Mutations in a minibinder against a putative gamma-glutamylcyclotransferase

The target is a putative gamma-glutamylcyclotransferase from a flowering plant (Mesangiospermae). The site combines an acidic stretch, several loops and a helix rich in aromatic residues, and it faces a 71-residue binder with three helices. All structures and outcomes here are computed, and none has been tested experimentally.

Target sequence: MAMAAAAGGNQVHNVFVYGSLLADDVVRALLSRIPQSSPAILNGYHRFSIKGRVYPAILPVENKKVSGKVLHGITDPELYILDEYEDVEYERVTVDVSLMDNSNKTQALAYVWSDKNDPNLYGEWDFEEWKRTQMEDFAKMSAEFRQDLEQPESKTRIATYESFYQQDGGRPLMP

Starting binder: SAMFEELRKAAIEMMSRIGQGEVGKKEFLEFLEWMLLTYYYGKMMGDKELARKTDRLMSKVFDLYMYVQSQ

Computed backbone of the complex, before any changes:
């Protein structure tokens, strides 16, 4: 039985993850828990590296697949956090994934790169390399993101941007 | 909002060009100005969502620019 469309607010979701959210430390930093998960394959997509970022992107590519996992039981408040975490560069879409432990197919939400023709996408993103070199710093940044989301303004960040803008002759901005 | 979506679409294109090394300091400062003005407009109008989303957008664009400049 599909979840009722009118049950917003108390609906739970499956979310397919393939990048930094594969790491329990990152998920715990964002959601304050580690959801039950199942290993899964997303067919018809490829997981790219992105020039200038340490995290990956996926886009549709024929005859490719992405190995990842499904986070089960994601609540609407948790989905809001994930949406804000991915908001700028990704689009949330519904995909079909194959669960590796029982070969069943299920629907899940996935965050797909929003710029389909981005020339900065290349190669194949390596989770094990990322885990070895980036995971600890990335989890710390994710915890800072979650803290900032709950306290939505940091005068330090805005002051940094203004200082950079003004140090090379930018005009004063009036709040 | 329509204002934020226009800025977001422009930021996606800006970040793509920053990653390709195609964005100089003058152009970046003009885009940063647009983001800062949008942020302050949100604050002035009491639009907490616009201010928060613009703050987040600025952090992604700024961090990428600074990373590319450090290469």
């Amino acid at each position: 039985m599909a979840m009722a469309a009118a049950a917003g607010g108390n609906q739970v979701h499956n979310v397919f993850v393939y990048g930094s959210l594969l790491a329990d430390d990152v998920v715990r930093a964002l959601l304050s828990r580690i959801p039950q998960s199942s290993p899964a394959i997303l067919n018809g997509y490829h997981r790219f590296s992105i020039k200038g970022r340490v995290y990956p992107a996926i886009l549709p590519v024929e005859n490719k697949k992405v190995s990842g996992k499904v986070l089960h039981g994601i609540t609407d408040p948790e989905l809001y956090i994930l949406d804000e975490y991915e908001d700028v560069e990704y689009e949330r879409v519904t995909v079909d994934v194959s669960l590796m432990d029982n070969s069943n197919k299920t629907q899940a939400l996935a965050y797909v790169w929003s710029d389909k023709n981005d020339p900065n996408l290349y190669g194949e993103w390596d989770f094990e390399e990322w885990k070895r070199t980036q995971m600890e710093d990335f989890a710390k940044m994710s915890a800072e993101f979650r803290q900032d989301l709950e306290q939505p303004e940091s005068k330090t960040r805005i002051a940094t941007y203004e200082s950079f803008y003004q140090q090379d002759g930018g005009r004063p901005l009036m709040p | 909002s329509a204002m934020f979506e226009e800025l977001r679409k422009a930021a996606i294109e800006m970040m793509s060009r920053i990653g390709q090394g195609e964005v100089g300091k003058k152009e970046f400062l003009e885009f940063l100005e647009w983001m800062l003005l949008t942020y302050y407009y949100g604050k002035m109008m009491g639009d907490k969502e616009l201010a928060r989303k613009t703050d987040r957008l600025m952090s992604k664009v700024f961090d990428l620019y600074m990373y590319v400049q450090s290469q």

Each mutant is built on and compared with the current lead, the best design so far. Residues belong to the binder unless marked as the target's.

S59N replaces a helix 3 serine whose backbone hydrogen-bonds to target Y161. The mutant is predicted to bind better and becomes the current lead. Asparagine hydrogen-bonds to target R157 and Y161 and rests against the arginine, so its longer polar side chain probably bridges the gap better.

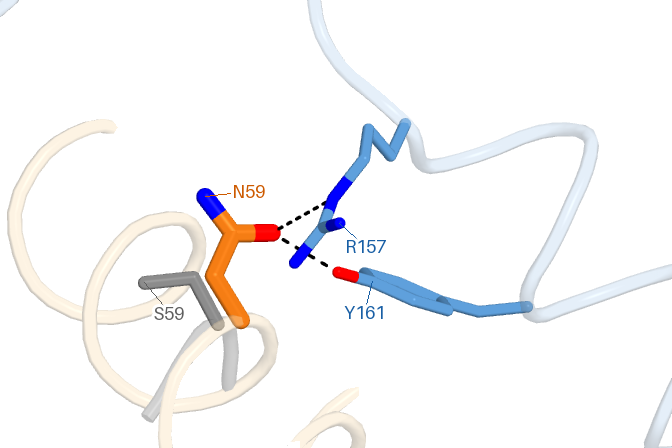
S59N beside target R157 and Y161, with the old side chain gray, the new one orange and target residues blue. Each close-up shows one of several predicted models, with close polar atoms joined by dashes; the discussion ignores those that don't recur across predictions.

S16N/K25I/Y39V alters S16 in helix 1, whose backbone bonds to target N120, and two helix 2 residues: K25, which meets target F164 and D168, and Y39, which touches target I158. It scores far below the current lead. No reliable bound arrangement emerges. Removing the lysine's salt bridge to target D168 may contribute, but the mutations cannot be separated.

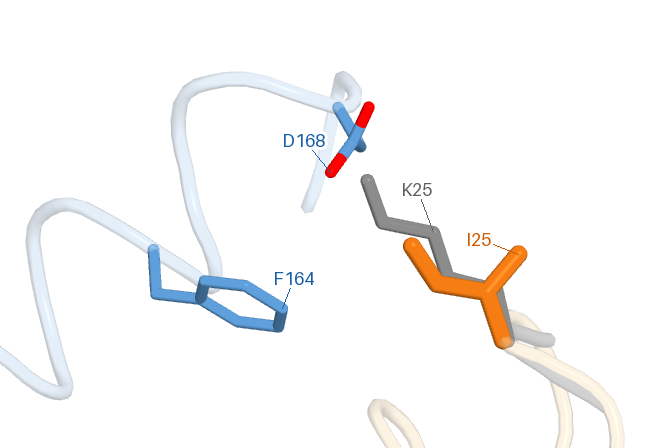
K25I laid onto the earlier pose, near target F164 and D168.

D55Y puts an aromatic ring in helix 3, where aspartate lies against target T156. Predicted binding is much worse. The tyrosine contacts target P152, E153, S154, R157 and I158, while R8 loses its hold on target V88. A shifted binder is one possible cause, as the local contacts do not explain the drop.

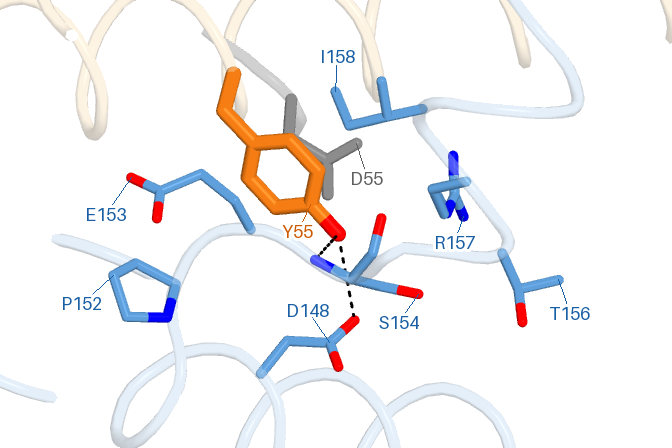
D55Y among target P152, E153, S154, T156, R157 and I158.

M15K adds a charge to helix 1, where methionine grazes target R53, V88, E89 and N120. This mutant falls far below the current lead. Lysine forms salt bridges with target D87 and E89, but R8 loses its hydrogen bond to target V88. The new pairs may not repay the cost of stripping water from the charges.

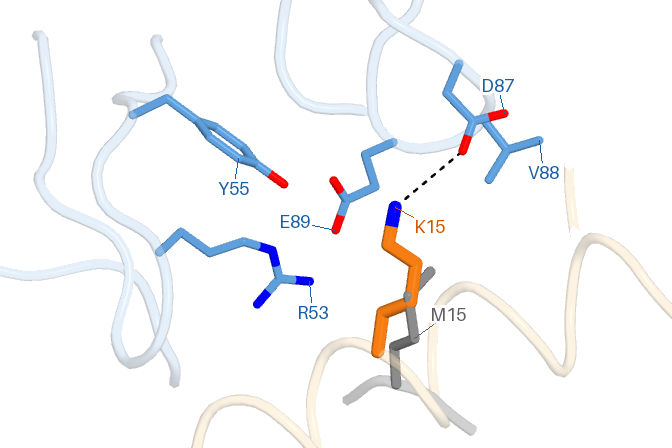
M15K with target R53, D87, V88 and E89.

Y39I/R52S changes the tyrosine against target I158 and a helix 3 arginine paired with target E84. It is predicted to bind much worse. Isoleucine scarcely reaches target I158, and serine finds no stable partner. Both replacements may be too short, though their separate effects are unknown.

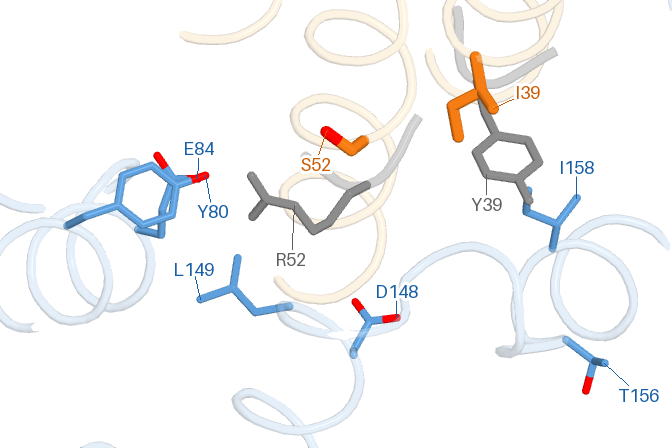
Y39I and R52S with target E84, D148, L149 and I158.

S16R/L29K replaces the serine beside target N120 and a helix 2 leucine touching target F164, Y165 and D168. It scores about level with the current lead, which is retained. Arginine adds a salt bridge to target D115, and lysine still lies against both aromatic rings, suggesting that its hydrocarbon stem can stand in for leucine.

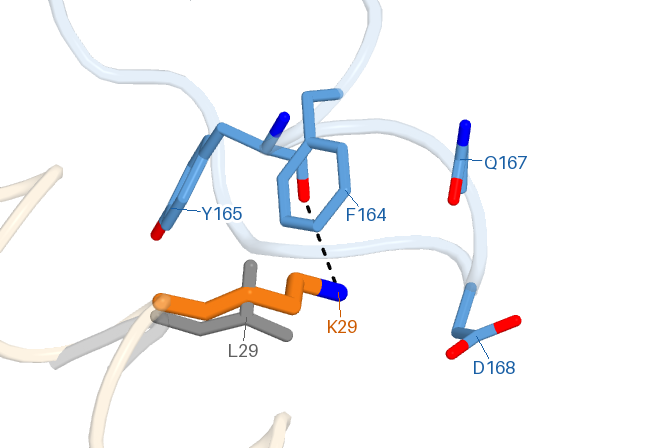
L29K beside target F164, Y165, Q167 and D168.

In Y40W/R56E, the original helix 2 tyrosine hydrogen-bonds to target E162, while the helix 3 arginine meets target E84 and F145 and pairs with target D87. The mutant scores far below the current lead. Its placement is too uncertain to assign contacts, but repulsion between the new glutamate and the acidic stretch is plausible.

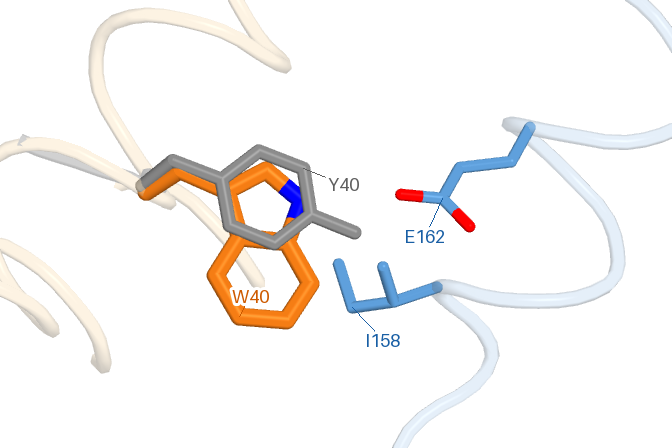
Y40W laid onto the earlier pose, near target I158 and E162.

I12K exchanges a helix 1 isoleucine resting on target D115. Binding is predicted to be much worse. Lysine touches target V88 without forming a salt bridge, and R8 loses its hydrogen bond to that valine. The position seems better suited to a nonpolar side chain.

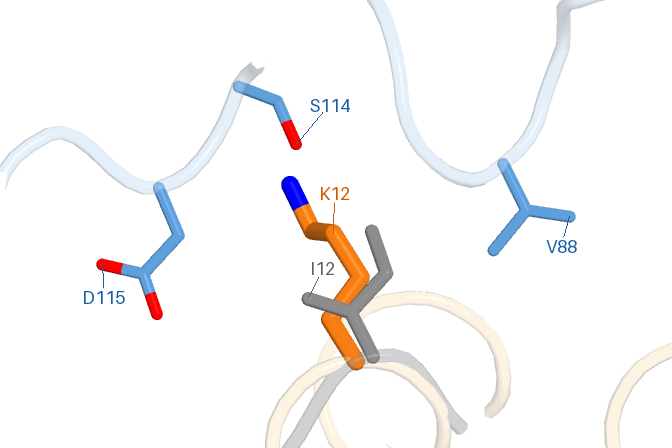
I12K with target V88, S114 and D115.

G19A adds a methyl group in helix 1, where glycine lightly brushes target K51 and N120. The result scores below the current lead. Alanine settles against target N120, while R56 loses its salt bridge to target D87. Space may be tight here, although the contacts give no clear cause.

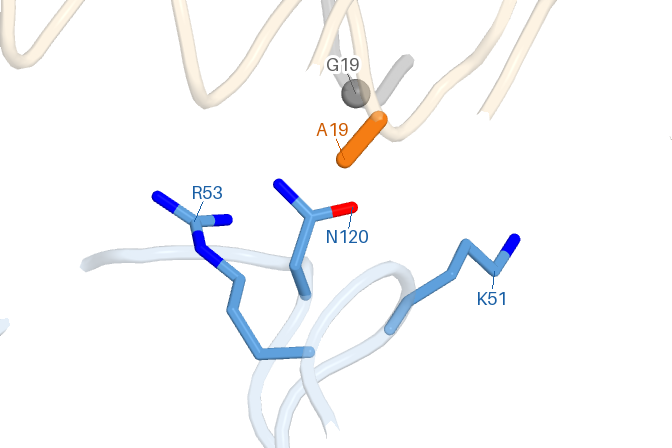
G19A near target K51, R53 and N120.

Y40W/R56H changes the tyrosine bonded to target E162 and the arginine contacting target E84, D87 and F145. Predicted binding is better, and both mutations are carried forward. Tryptophan keeps the hydrogen bond and also reaches target I158, whereas histidine retains only target F145. The larger ring may improve packing. Since this mutant differs from Y40W/R56E only at position 56, histidine is clearly favored over glutamate there.

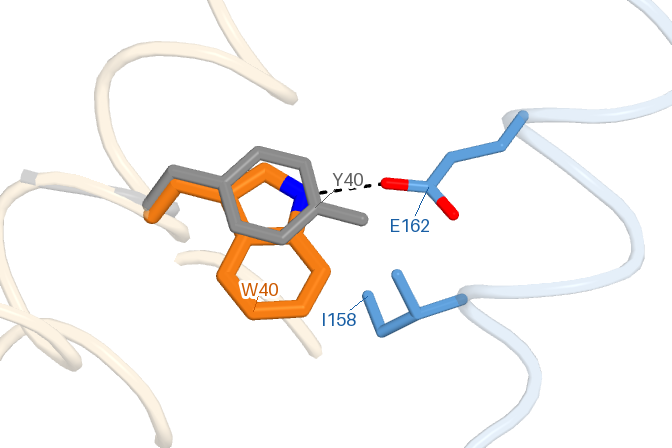
Y40W beside target I158 and E162.

F4Y/D55Y/H56N alters a helix 1 phenylalanine just within reach of target D87, the aspartate on target T156 and the histidine on target F145. It scores above the current lead and replaces it. Y4 hydrogen-bonds to target D87, and N56 to target E84. Y55 bonds to target D148 and the backbone of target S154, while lying against target E153, R157 and I158. Neutral hydrogen-bond donors plausibly suit these acidic surroundings. D55Y alone scored far lower in an earlier background, so its effect appears to depend on other residues, and no single mutation can be credited.

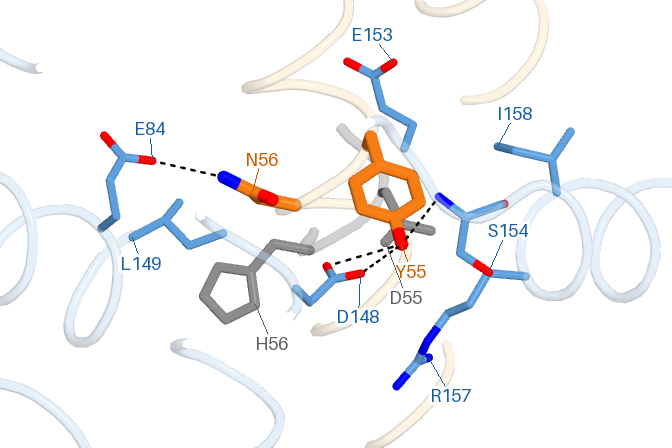
D55Y and H56N with target E84, D148, E153, S154, R157 and I158.

G19T/L64E changes the glycine near target K51, R53 and N120 and a helix 3 leucine against target R53. The pair is predicted to bind much worse. Neither new residue keeps a stable contact, even with positive target side chains nearby. Lost leucine packing or added bulk at position 19 could be responsible.

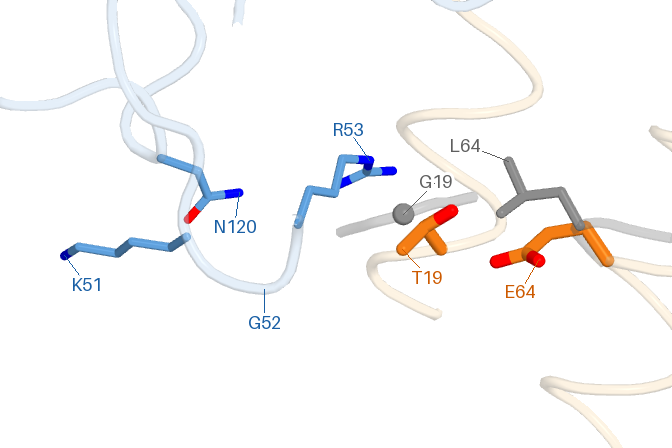
G19T and L64E near target K51, G52, R53 and N120.

R52S/N59A shortens two helix 3 residues. R52 now pairs with target D148 and bonds to the backbone of target D148 and Q151, while N59 meets target R157 and Y161. The mutant lands far below the current lead. Serine only skims target K155, and alanine hardly reaches the asparagine's partners, suggesting a need for length and hydrogen bonding at one or both positions.

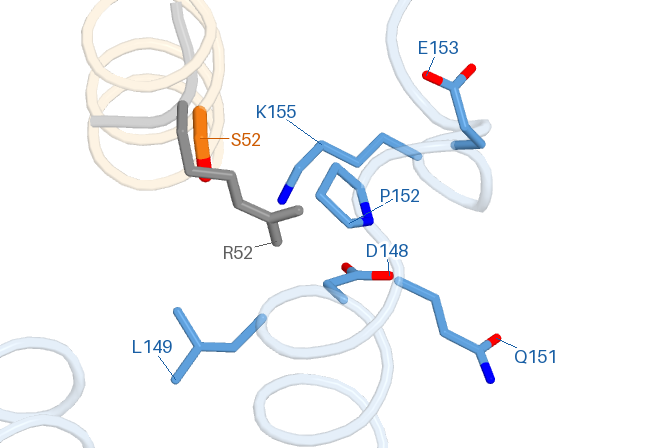
R52S with target D148, L149, Q151, E153 and K155.

G19A/Y55E/K60R replaces the glycine near target N120, the tyrosine bonded to target D148 and S154, and a helix 3 lysine bonded to the backbone of target E84, Y85 and D87. Predicted binding is worse. Alanine makes little contact, glutamate bonds to target T156 and R157 but covers less surface, and arginine keeps the backbone bond only to target Y85. Reduced ring packing and a poorer fit at position 60 may both matter.

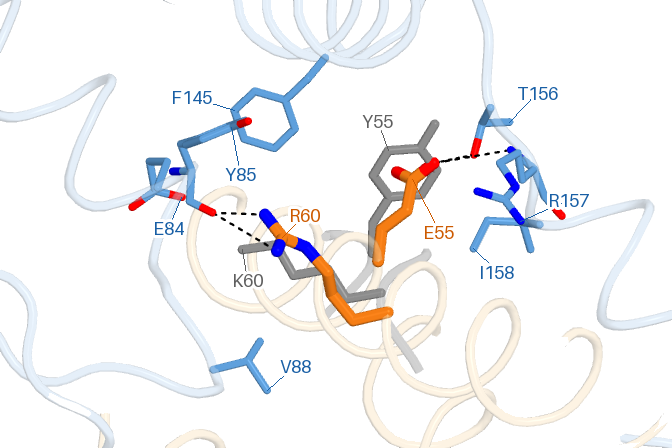
Y55E and K60R with target E84, Y85, V88, T156, R157 and I158.

W40Y/Y55E/N59S exchanges the tryptophan now touching target I158, E162, M174 and P175, the tyrosine between target D148 and I158, and the asparagine bonded to target Y161. It scores far below the current lead. Y40 keeps only target E162, E55 rests on target S154 and I158, and S59 makes scant contact. Thinner packing across these positions is the likely cause.

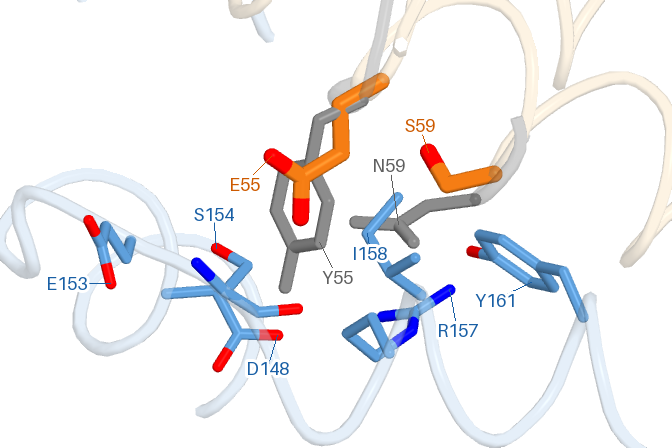
Y55E and N59S with target D148, S154, R157, I158 and Y161.

The best design overall carries F4Y/Y40W/D55Y/R56N/S59N and is predicted to bind far better than the starting binder, with a confidently modelled interface.

Final binder: SAMYEELRKAAIEMMSRIGQGEVGKKEFLEFLEWMLLTYWYGKMMGDKELARKTYNLMNKVFDLYMYVQSQ

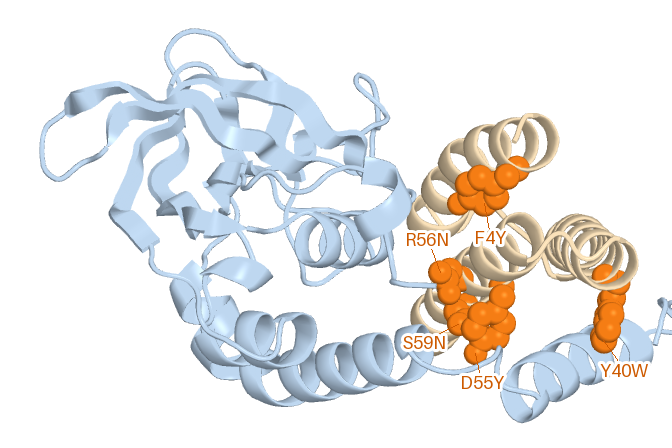
The final complex, with the target pale blue, the binder pale orange and side chains that differ from the start as orange spheres.

Against this target, the predictions favor a hydrophobic face of F28, L29, L32, L36, M58 and F62 over target Y161, F164 and Y165, flanked by salt bridges from K25 to target D168 and from E33 to target R171. Most of these positions were not varied. Asparagine at 59, reaching target R157 and Y161, is the only gain shown by a single mutation. Large rings that also hydrogen-bond, W40 and Y55, are favored in combination with other changes, and a long, positive R52 appears to suit target D148.

Along the target's acidic stretch from E84 to E89, the predictions favor neutral donors at 4 and 56, R8 and K60 bonding to the target backbone, and nonpolar side chains at 12 and 15. They argue against lysine at 12 or 15 despite the nearby acids, glutamate at 56, and enlarging G19. On the weaker evidence of combined mutations, they also disfavor shortening Y39 or R52 and placing glutamate at 55 or 64.